# Editing a nanobody against a sponge death domain protein

The target is a death domain-containing protein from the sponge Amphimedon queenslandica, and the binder is a 122-residue nanobody. All structures and binding outcomes here are computed, not measured.

Target sequence: MKQKHVLSGDKELNLDAVTRIFGSSAHHYMLIGNGLGVRTADLMPIPGTADINSRYVFQRWFEANRNISWNTLIKLCDNYPDELGKAKSELLKYIGQSPDSASSDTQQLPN

Starting nanobody: QVQLQESGGGLVQAGGSLRLSCAASGSLSSIIDAGWYRQAPGKEREFVATIRNSGSTYYADSVKGRFTISRDNAKNTVYLQMNSLKPEDTAVYYCAVVATDVRRPSILERYWGQGTQVTVSS

Backbone model:
Amino acid sequence: MKQKHVLSGDKELNLDAVTRIFGSSAHHYMLIGNGLGVRTADLMPIPGTADINSRYVFQRWFEANRNISWNTLIKLCDNYPDELGKAKSELLKYIGQSPDSASSDTQQLPN
Amino acid sequence: QVQLQESGGGLVQAGGSLRLSCAASGSLSSIIDAGWYRQAPGKEREFVATIRNSGSTYYADSVKGRFTISRDNAKNTVYLQMNSLKPEDTAVYYCAVVATDVRRPSILERYWGQGTQVTVSS
């Protein structure tokens, strides 16, 4: 089964994916940044631009290149269940569940 | 490289009008957001208005109803029409865009102009 192992790393962890997954939680960008260990103090809270600031947070996270993994994002969401519960749901839907995770719509990460 | 050039600033009497322009040039791939910011002497830079690529606009409370932001995508130019100007509007006005560079099309950056002085005399 060629390329099936790509399902854990299959769903590429990249800026576009995390931007979509955290789209509904973009207004929590300071909390996300703090949890990922990236600076947010210089990001201006301009009305209607939380999505831009959220994208900057993830750009900085990838640039720092520390602990870049889906598990890191799952742990972040778990630390803030009230704020990031919807993001966790979207995240788990996107990556599916092991061992045969090929669909992003109903699957959960294996524990 | 991305470059922003503001124009249209100057000295105007209270109650008057000015129109600022900001032309963006260089290696731009996509402008997601464009806006105007201002800084009065001794103060921090503050938000004035933004316009998204969707056409949605946002304004600081202090300028709502007096200022109008618009853009011309064909010219990569953003405008700020400033009416009913007050001495409190005196500041250096900066254009800013959030855009991608053609060389790094997935990375958003904020680019700033050099600023244009607006002085409103009473």
């Amino acid at each position: 089964m060629k390329q099936k192992h790509v399902l854990s790393g299959d769903k590429e962890l990249n800026l576009d994916a995390v931007t979509r997954i955290f789209g509904s939680s973009a207004h929590h960008y300071m909390l996300i940044g703090n949890g990922l260990g990236v600076r947010t103090a210089d990001l201006m809270p301009i009305p209607g631009t939380a999505d831009i600031n959220s994208r900057y947070v993830f750009q900085r996270w990838f640039e720092a290149n520390r602990n870049i993994s889906w598990n890191t994002l799952i742990k972040l969401c778990d630390n803030y269940p009230d704020e990031l519960g919807k993001a966790k749901s979207e995240l788990l839907k996107y990556i599916g569940q092991s061992p045969d995770s090929a669909s992003s719509d109903t699957q959960q990460l294996p524990n | 490289q991305v470059q922003l050039q503001e124009s249209g600033g100057g000295l105007v009497q209270a109650g008057g009008s000015l129109r600022l322009s900001c032309a963006a040039s260089g290696s731009l791939s996509s402008i997601i957001d464009a806006g105007w910011y201002r800084q009065a002497p001794g103060k921090e830079r503050e938000f004035v208005a933004t316009i998204r690529n969707s056409g949605s606009t946002y304004y600081a409370d202090s300028v709502k109803g007096r200022f109008t932001i618009s853009r011309d995508n064909a010219k990569n130019t953003v405008y700020l029409q400033m009416n009913s100007l007050k001495p409190e509007d005196t500041a250096v006005y900066y254009c800013a865009v959030v855009a991608t560079d053609v060389r790094r099309p997935s990375i958003l950056e904020r680019y700033w102009g050099q600023g244009t002085q607006v002085t409103v005399s009473s």

Numbering runs sequentially along each chain, without an antibody scheme.

The starting design sits across a target loop and the helix that follows it. The binder's CDR2 holds the loop: Tyr58 rests against target Pro47 and Gly48, while Arg52 hydrogen bonds to the Gly48 backbone and forms a salt bridge with target Asp51. Its framework residues Tyr37, Phe47 and Trp112 together cover target Met44, Ile46 and Pro47. On the helix, binder Asp33 and Val98 meet target Ile52, and the end of CDR3 runs along target Arg55, Tyr56 and Gln59.

## 1. D33P + Y58N + S106I + I107D

This design is predicted to impair binding severely. With no reliable pose, only the old contacts can guide us. Binder Tyr58 loses the ring that lay on target Pro47, and Ile107, which packed on target Gln59, becomes charged. Either could hurt, as could proline in CDR1 or extra bulk at binder position 106. The starting design remains the current lead.

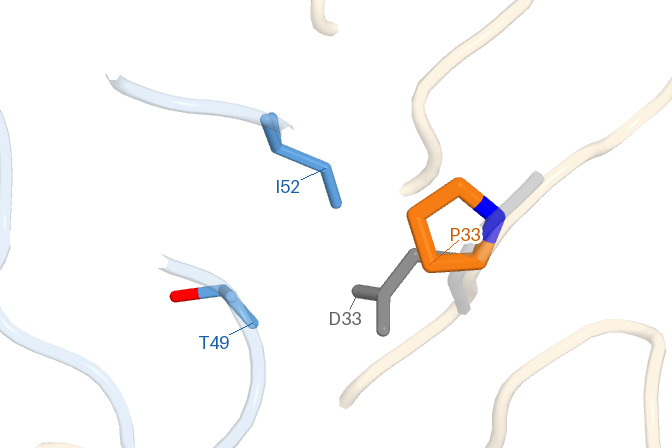
D33P near target Thr49 and Ile52, overlaid on the earlier pose, with the old side chain gray, the new one orange and target residues blue. The close-ups each come from a single predicted structure, whose polar contacts are dashed; the discussion ignores those that don't recur across predictions.

## 2. D33N

The modelled interface improves, and this design becomes the current lead. In CDR1, Asn33 packs on target Ile52 just as aspartate did, so the contacts do not explain the gain. A neutral amide may be easier to bury against a hydrocarbon side chain than a carboxylate of similar size.

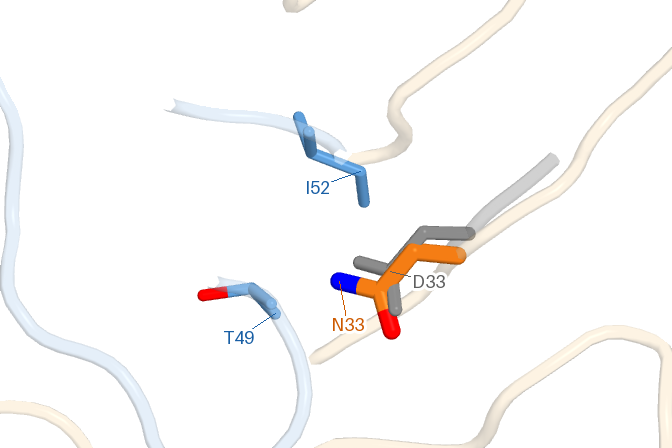
D33N with target Thr49 and Ile52.

## 3. Y58F

Predicted binding is essentially unchanged, and the edit is not kept. The binder's Phe58 covers target Pro47 and Gly48 as tyrosine did. Aromatic rings stack well on proline, and here the ring appears to do the work, with little help from the hydroxyl.

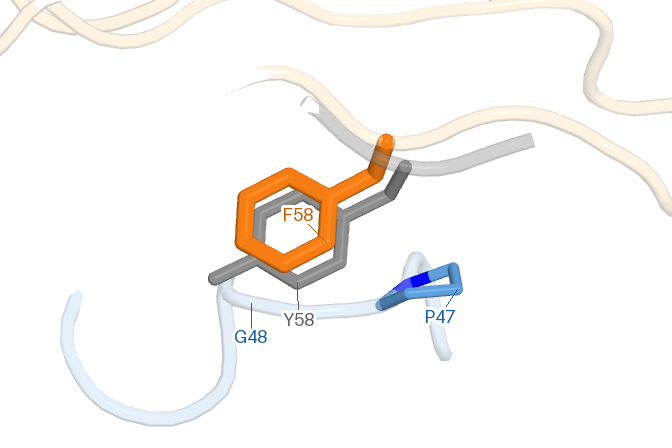
Y58F with target Pro47 and Gly48.

## 4. R52V + I107F + L108Y + R110K

This is a poorer predicted binder than the current lead. In CDR3 the new rings reach further: Phe107 adds target Leu15 and Glu63, and Tyr108 adds target Ile52 and Tyr56. Binder Lys110 only grazes target Tyr56. In CDR2, however, Val52 gives up the salt bridge to target Asp51 and the hydrogen bond to Gly48. That loss plausibly outweighs the added packing, though the edits are not separated.

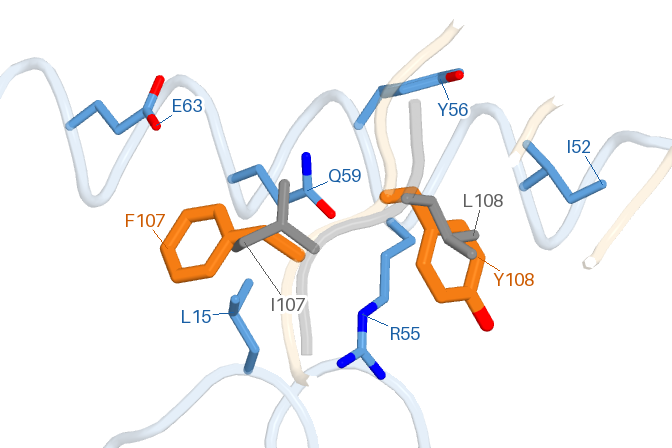
L108Y and I107F with target Leu15, Ile52, Arg55, Tyr56, Gln59 and Glu63.

## 5. R52Y

The modelled interface deteriorates sharply, leaving no dependable pose. This single edit shows that binder Arg52 matters. Tyrosine has no positive charge to pair with target Asp51. Since the design with valine here still docked, a rigid ring may also fit badly beside the target loop.

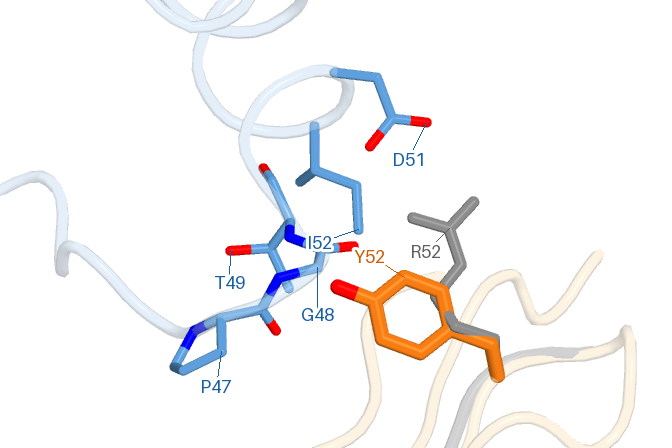
R52Y overlaid on the earlier pose, near target Pro47, Gly48, Thr49, Asp51 and Ile52.

## 6. R52W + Y58M + V98M + L108W

Together these edits are predicted to be very harmful, and the binder cannot be placed with confidence. An aromatic residue again replaces binder Arg52, which could be enough to explain it. The design also removes the ring over target Pro47 and enlarges the CDR3 side chains facing target Ile52 and Arg55, but those effects cannot be read individually.

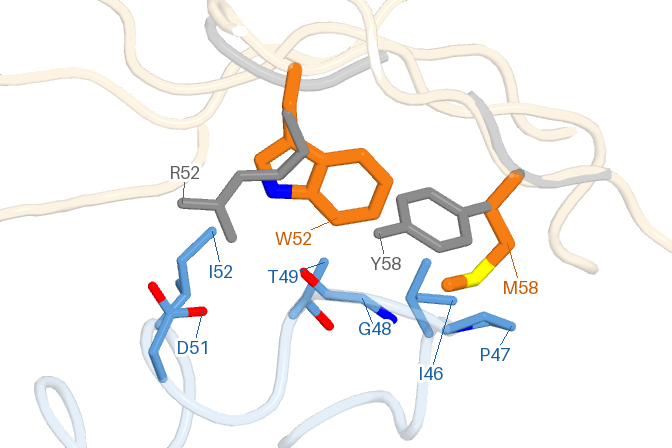
R52W and Y58M overlaid on the earlier pose, near target Ile46 through Thr49, Asp51 and Ile52.

## 7. N33D + R52Y + V98F + R110M

The result is a much poorer predicted binder, without a settled pose. It undoes the helpful edit beside target Ile52 and repeats R52Y, already damaging alone. We therefore learn little about a ring at binder position 98, or about replacing binder Arg110, which only brushes target Met44 and Tyr56 in the current lead.

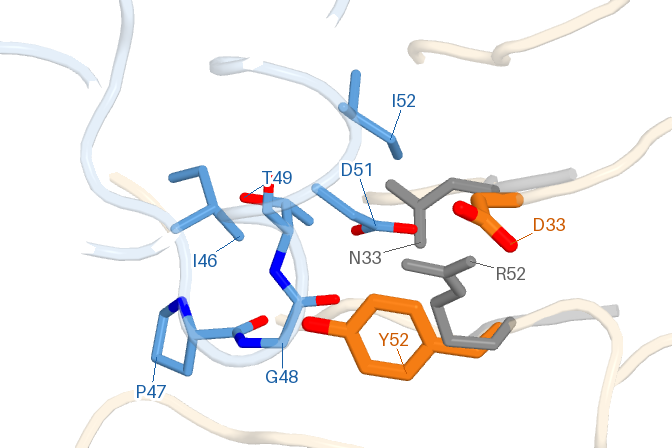
R52Y and N33D overlaid on the earlier pose, near target Ile46 through Thr49, Asp51 and Ile52.

## 8. I32L + S106A + E109W + R110L

This combination is predicted to impair binding greatly, and its placement is uncertain. The old contacts offer no clear cause. Binder Ser106 bonds to target Arg55 through its backbone, which alanine retains, and Glu109 and Arg110 touch the target only lightly. Reshaping binder Ile32 against target Ile52, or disturbing CDR3 with tryptophan, might be responsible.

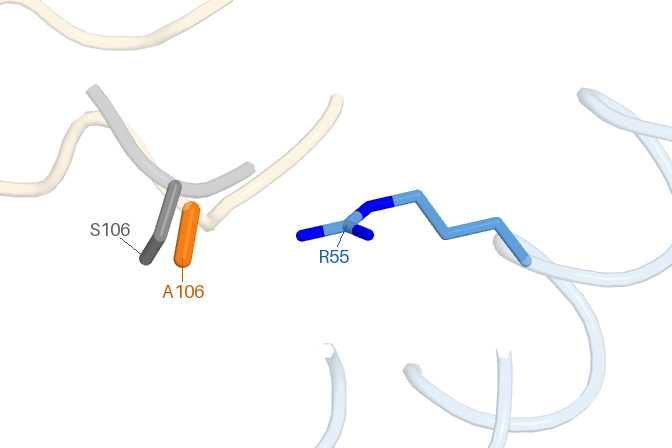
S106A with target Arg55.

## 9. L108R

The modelled interface deteriorates badly, and no trustworthy pose emerges. Binder Leu108, in CDR3, packs against target Arg55 while making a backbone hydrogen bond to target Gln59. The edit likely puts one positive charge beside another, where a nonpolar side chain had suited the aliphatic stem of the target's arginine.

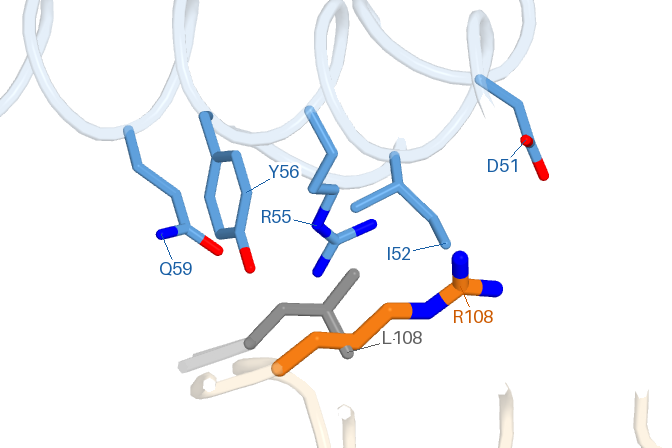
L108R overlaid on the earlier pose, near target Asp51, Ile52, Arg55, Tyr56 and Gln59.

## 10. A34T + V98G + I107L + E109F

This design is a far poorer predicted binder, with no convincing pose. Glycine removes the binder side chain at position 98 that packed on target Ile52, and may loosen the base of CDR3. The other edits alter binder residues that meet target Gln59, graze target Tyr56 or, for Ala34, make no steady contact. None can be singled out.

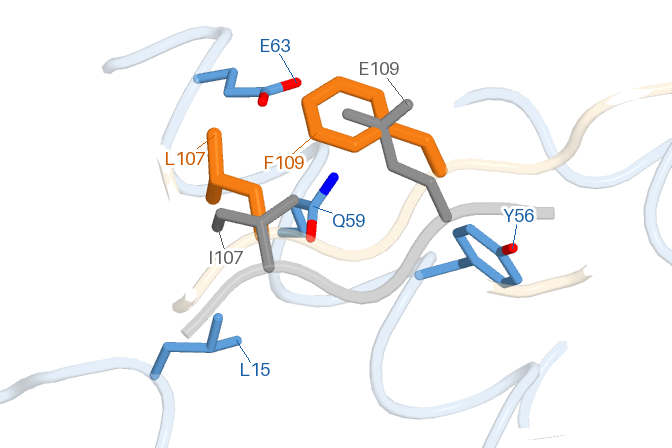
I107L and E109F with target Leu15, Tyr56, Gln59 and Glu63.

## 11. L108W

The edit is predicted to improve binding greatly, giving a new current lead. Binder Trp108 keeps the packing on target Arg55 and the backbone hydrogen bond to Gln59, and now also reaches target Ile52. The broad indole probably covers more of the helix than leucine could, and an aromatic face is a good partner for arginine. Binder Tyr37 loses its contact with target Met44, an apparently affordable cost. The same edit was present in design 6, where its companions evidently masked the benefit.

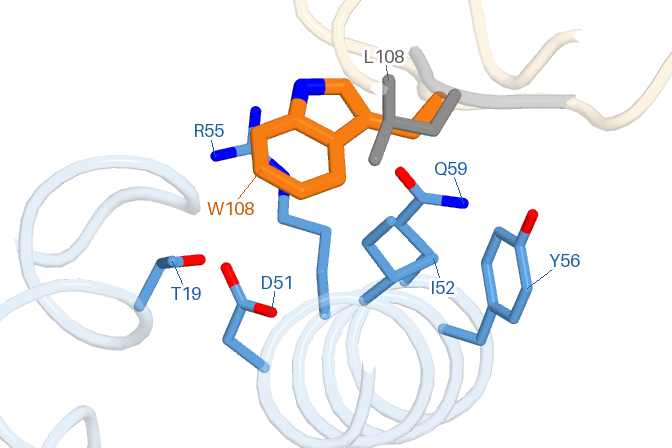
L108W with target Thr19, Asp51, Ile52, Arg55, Tyr56 and Gln59.

## 12. N33H + T50L + Y58W + W108H

These edits are predicted to be strongly harmful, and no pose is well supported. Histidine shrinks the binder ring spanning target Ile52 and Arg55. Meanwhile binder positions 33, 50 and 58 all grow, next to target Ile52 or the Ile46 to Gly48 loop. Lost packing and crowding are both possible.

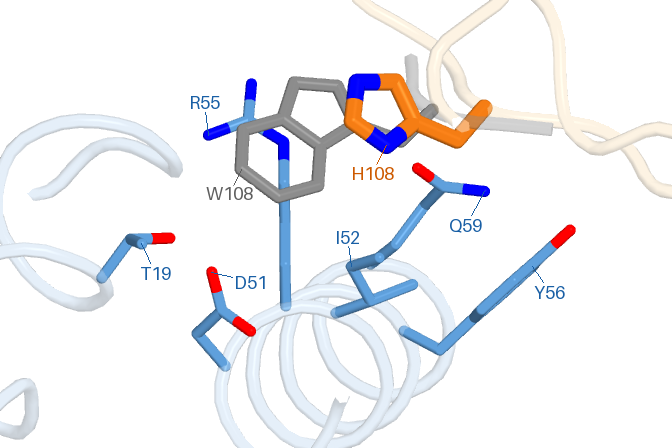
W108H with target Thr19, Asp51, Ile52, Arg55, Tyr56 and Gln59.

## 13. S56R + S106E + E109V + R110P

This is a better predicted binder, and it becomes the current lead. Binder Pro110 packs on target Tyr56, where arginine had leaned on target Met44, and binder Arg52 gains packing on target Ile52. The binder's Glu106 keeps the backbone hydrogen bond to target Arg55, its Val109 still only skims target Tyr56, and its Arg56 makes no steady contact. Proline may stiffen CDR3, and glutamate may suit the nearby positive charge, but no edit can take the credit alone.

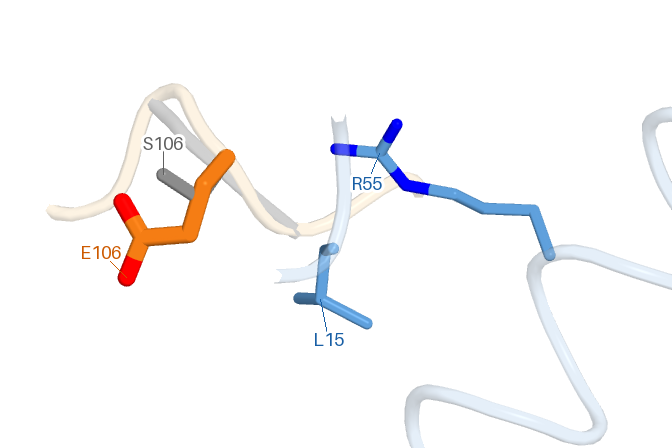
S106E with target Leu15 and Arg55.

## 14. I32V + N33T + Y58N + V98W

The modelled interface deteriorates steeply and loses any clear pose. Binder positions 32, 33 and 98 all pack on target Ile52, so this design remodels much of its surroundings at once, possibly overfilling them with tryptophan. As in design 1, Y58N also strips the ring from target Pro47, though it is never tested alone.

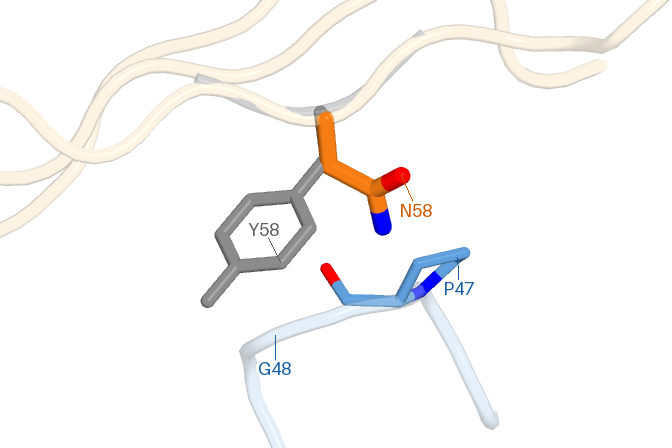
Y58N overlaid on the earlier pose, near target Pro47 and Gly48.

## 15. W108H

This edit is predicted to impair binding severely, leaving the pose unresolved. It would thus suffice to explain design 12. Histidine is aromatic, but small and polar, and probably cannot replace tryptophan across target Ile52 and Arg55. Since leucine was tolerated, hydrophobic surface seems more important than simply having a ring.

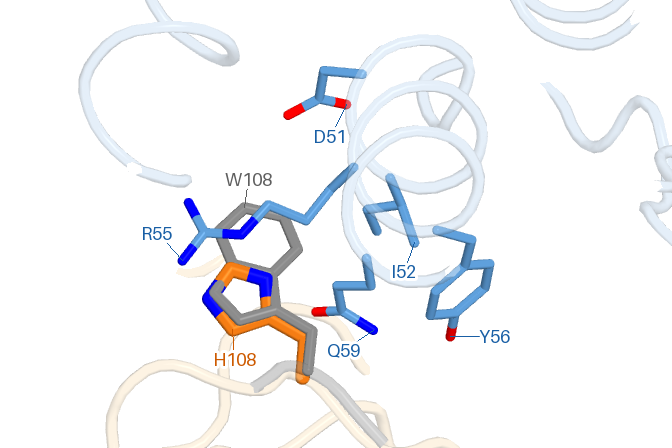
W108H overlaid on the earlier pose, near target Asp51, Ile52, Arg55, Tyr56 and Gln59.

## 16. W108E

This too is a much poorer predicted binder, with no credible pose, so the current lead stands. Glutamate might seem a natural partner for target Arg55, but it sacrifices the nonpolar cover over that residue and Ile52. With either charge faring badly at binder position 108, the site appears to reward packing over charge pairing.

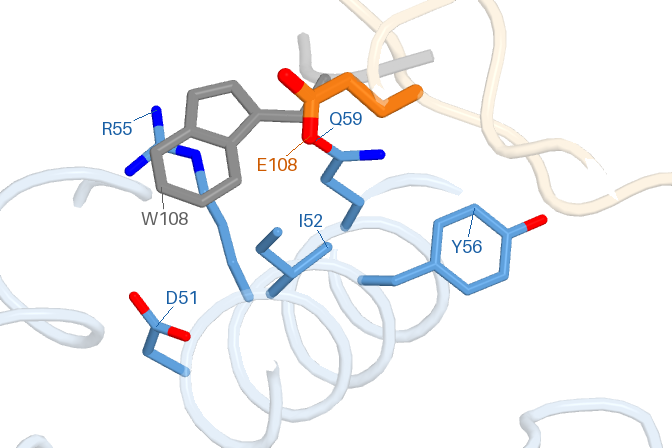
W108E with target Asp51, Ile52, Arg55, Tyr56 and Gln59.

## The final design and what the target wants

The best overall is design 13, carrying D33N + S56R + S106E + L108W + E109V + R110P. It is a far better predicted binder than the start, with a confidently modelled interface.

Final nanobody: QVQLQESGGGLVQAGGSLRLSCAASGSLSSIINAGWYRQAPGKEREFVATIRNSGRTYYADSVKGRFTISRDNAKNTVYLQMNSLKPEDTAVYYCAVVATDVRRPEIWVPYWGQGTQVTVSS

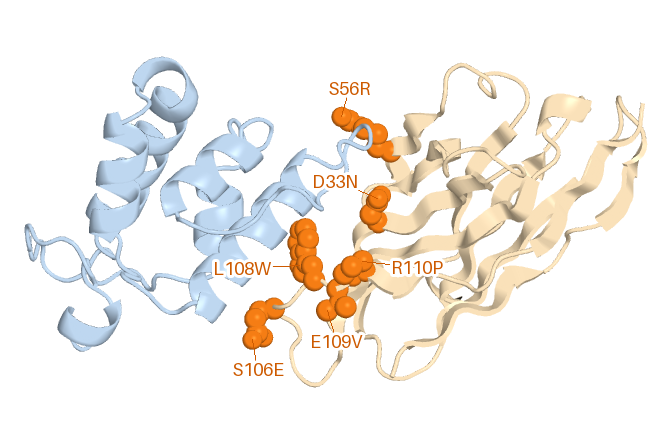
The final complex, with the target pale blue, the binder pale orange and side chains that differ from the start as orange spheres.

On the target's loop side, the predictions favor arginine at binder position 52, bonding to target Gly48 and Asp51. Tyrosine and phenylalanine serve about equally at binder position 58, over target Pro47, while the unedited framework residues Tyr37 and Phe47 cover target Ile46.

On the helix, they favor a large hydrophobic side chain at binder position 108, with tryptophan the best tested, lying across target Ile52 and Arg55. Binder Ile32, Val98 and a neutral Asn33 complete the packing around target Ile52. Further along, binder Ile107 meets target Gln59, Pro110 meets target Tyr56, and Arg104 forms a salt bridge with target Glu63, though their separate contributions are untested.

The predictions argue against replacing binder Arg52, particularly with a ring, against aspartate at binder position 33, and against a charged or small polar side chain at binder position 108.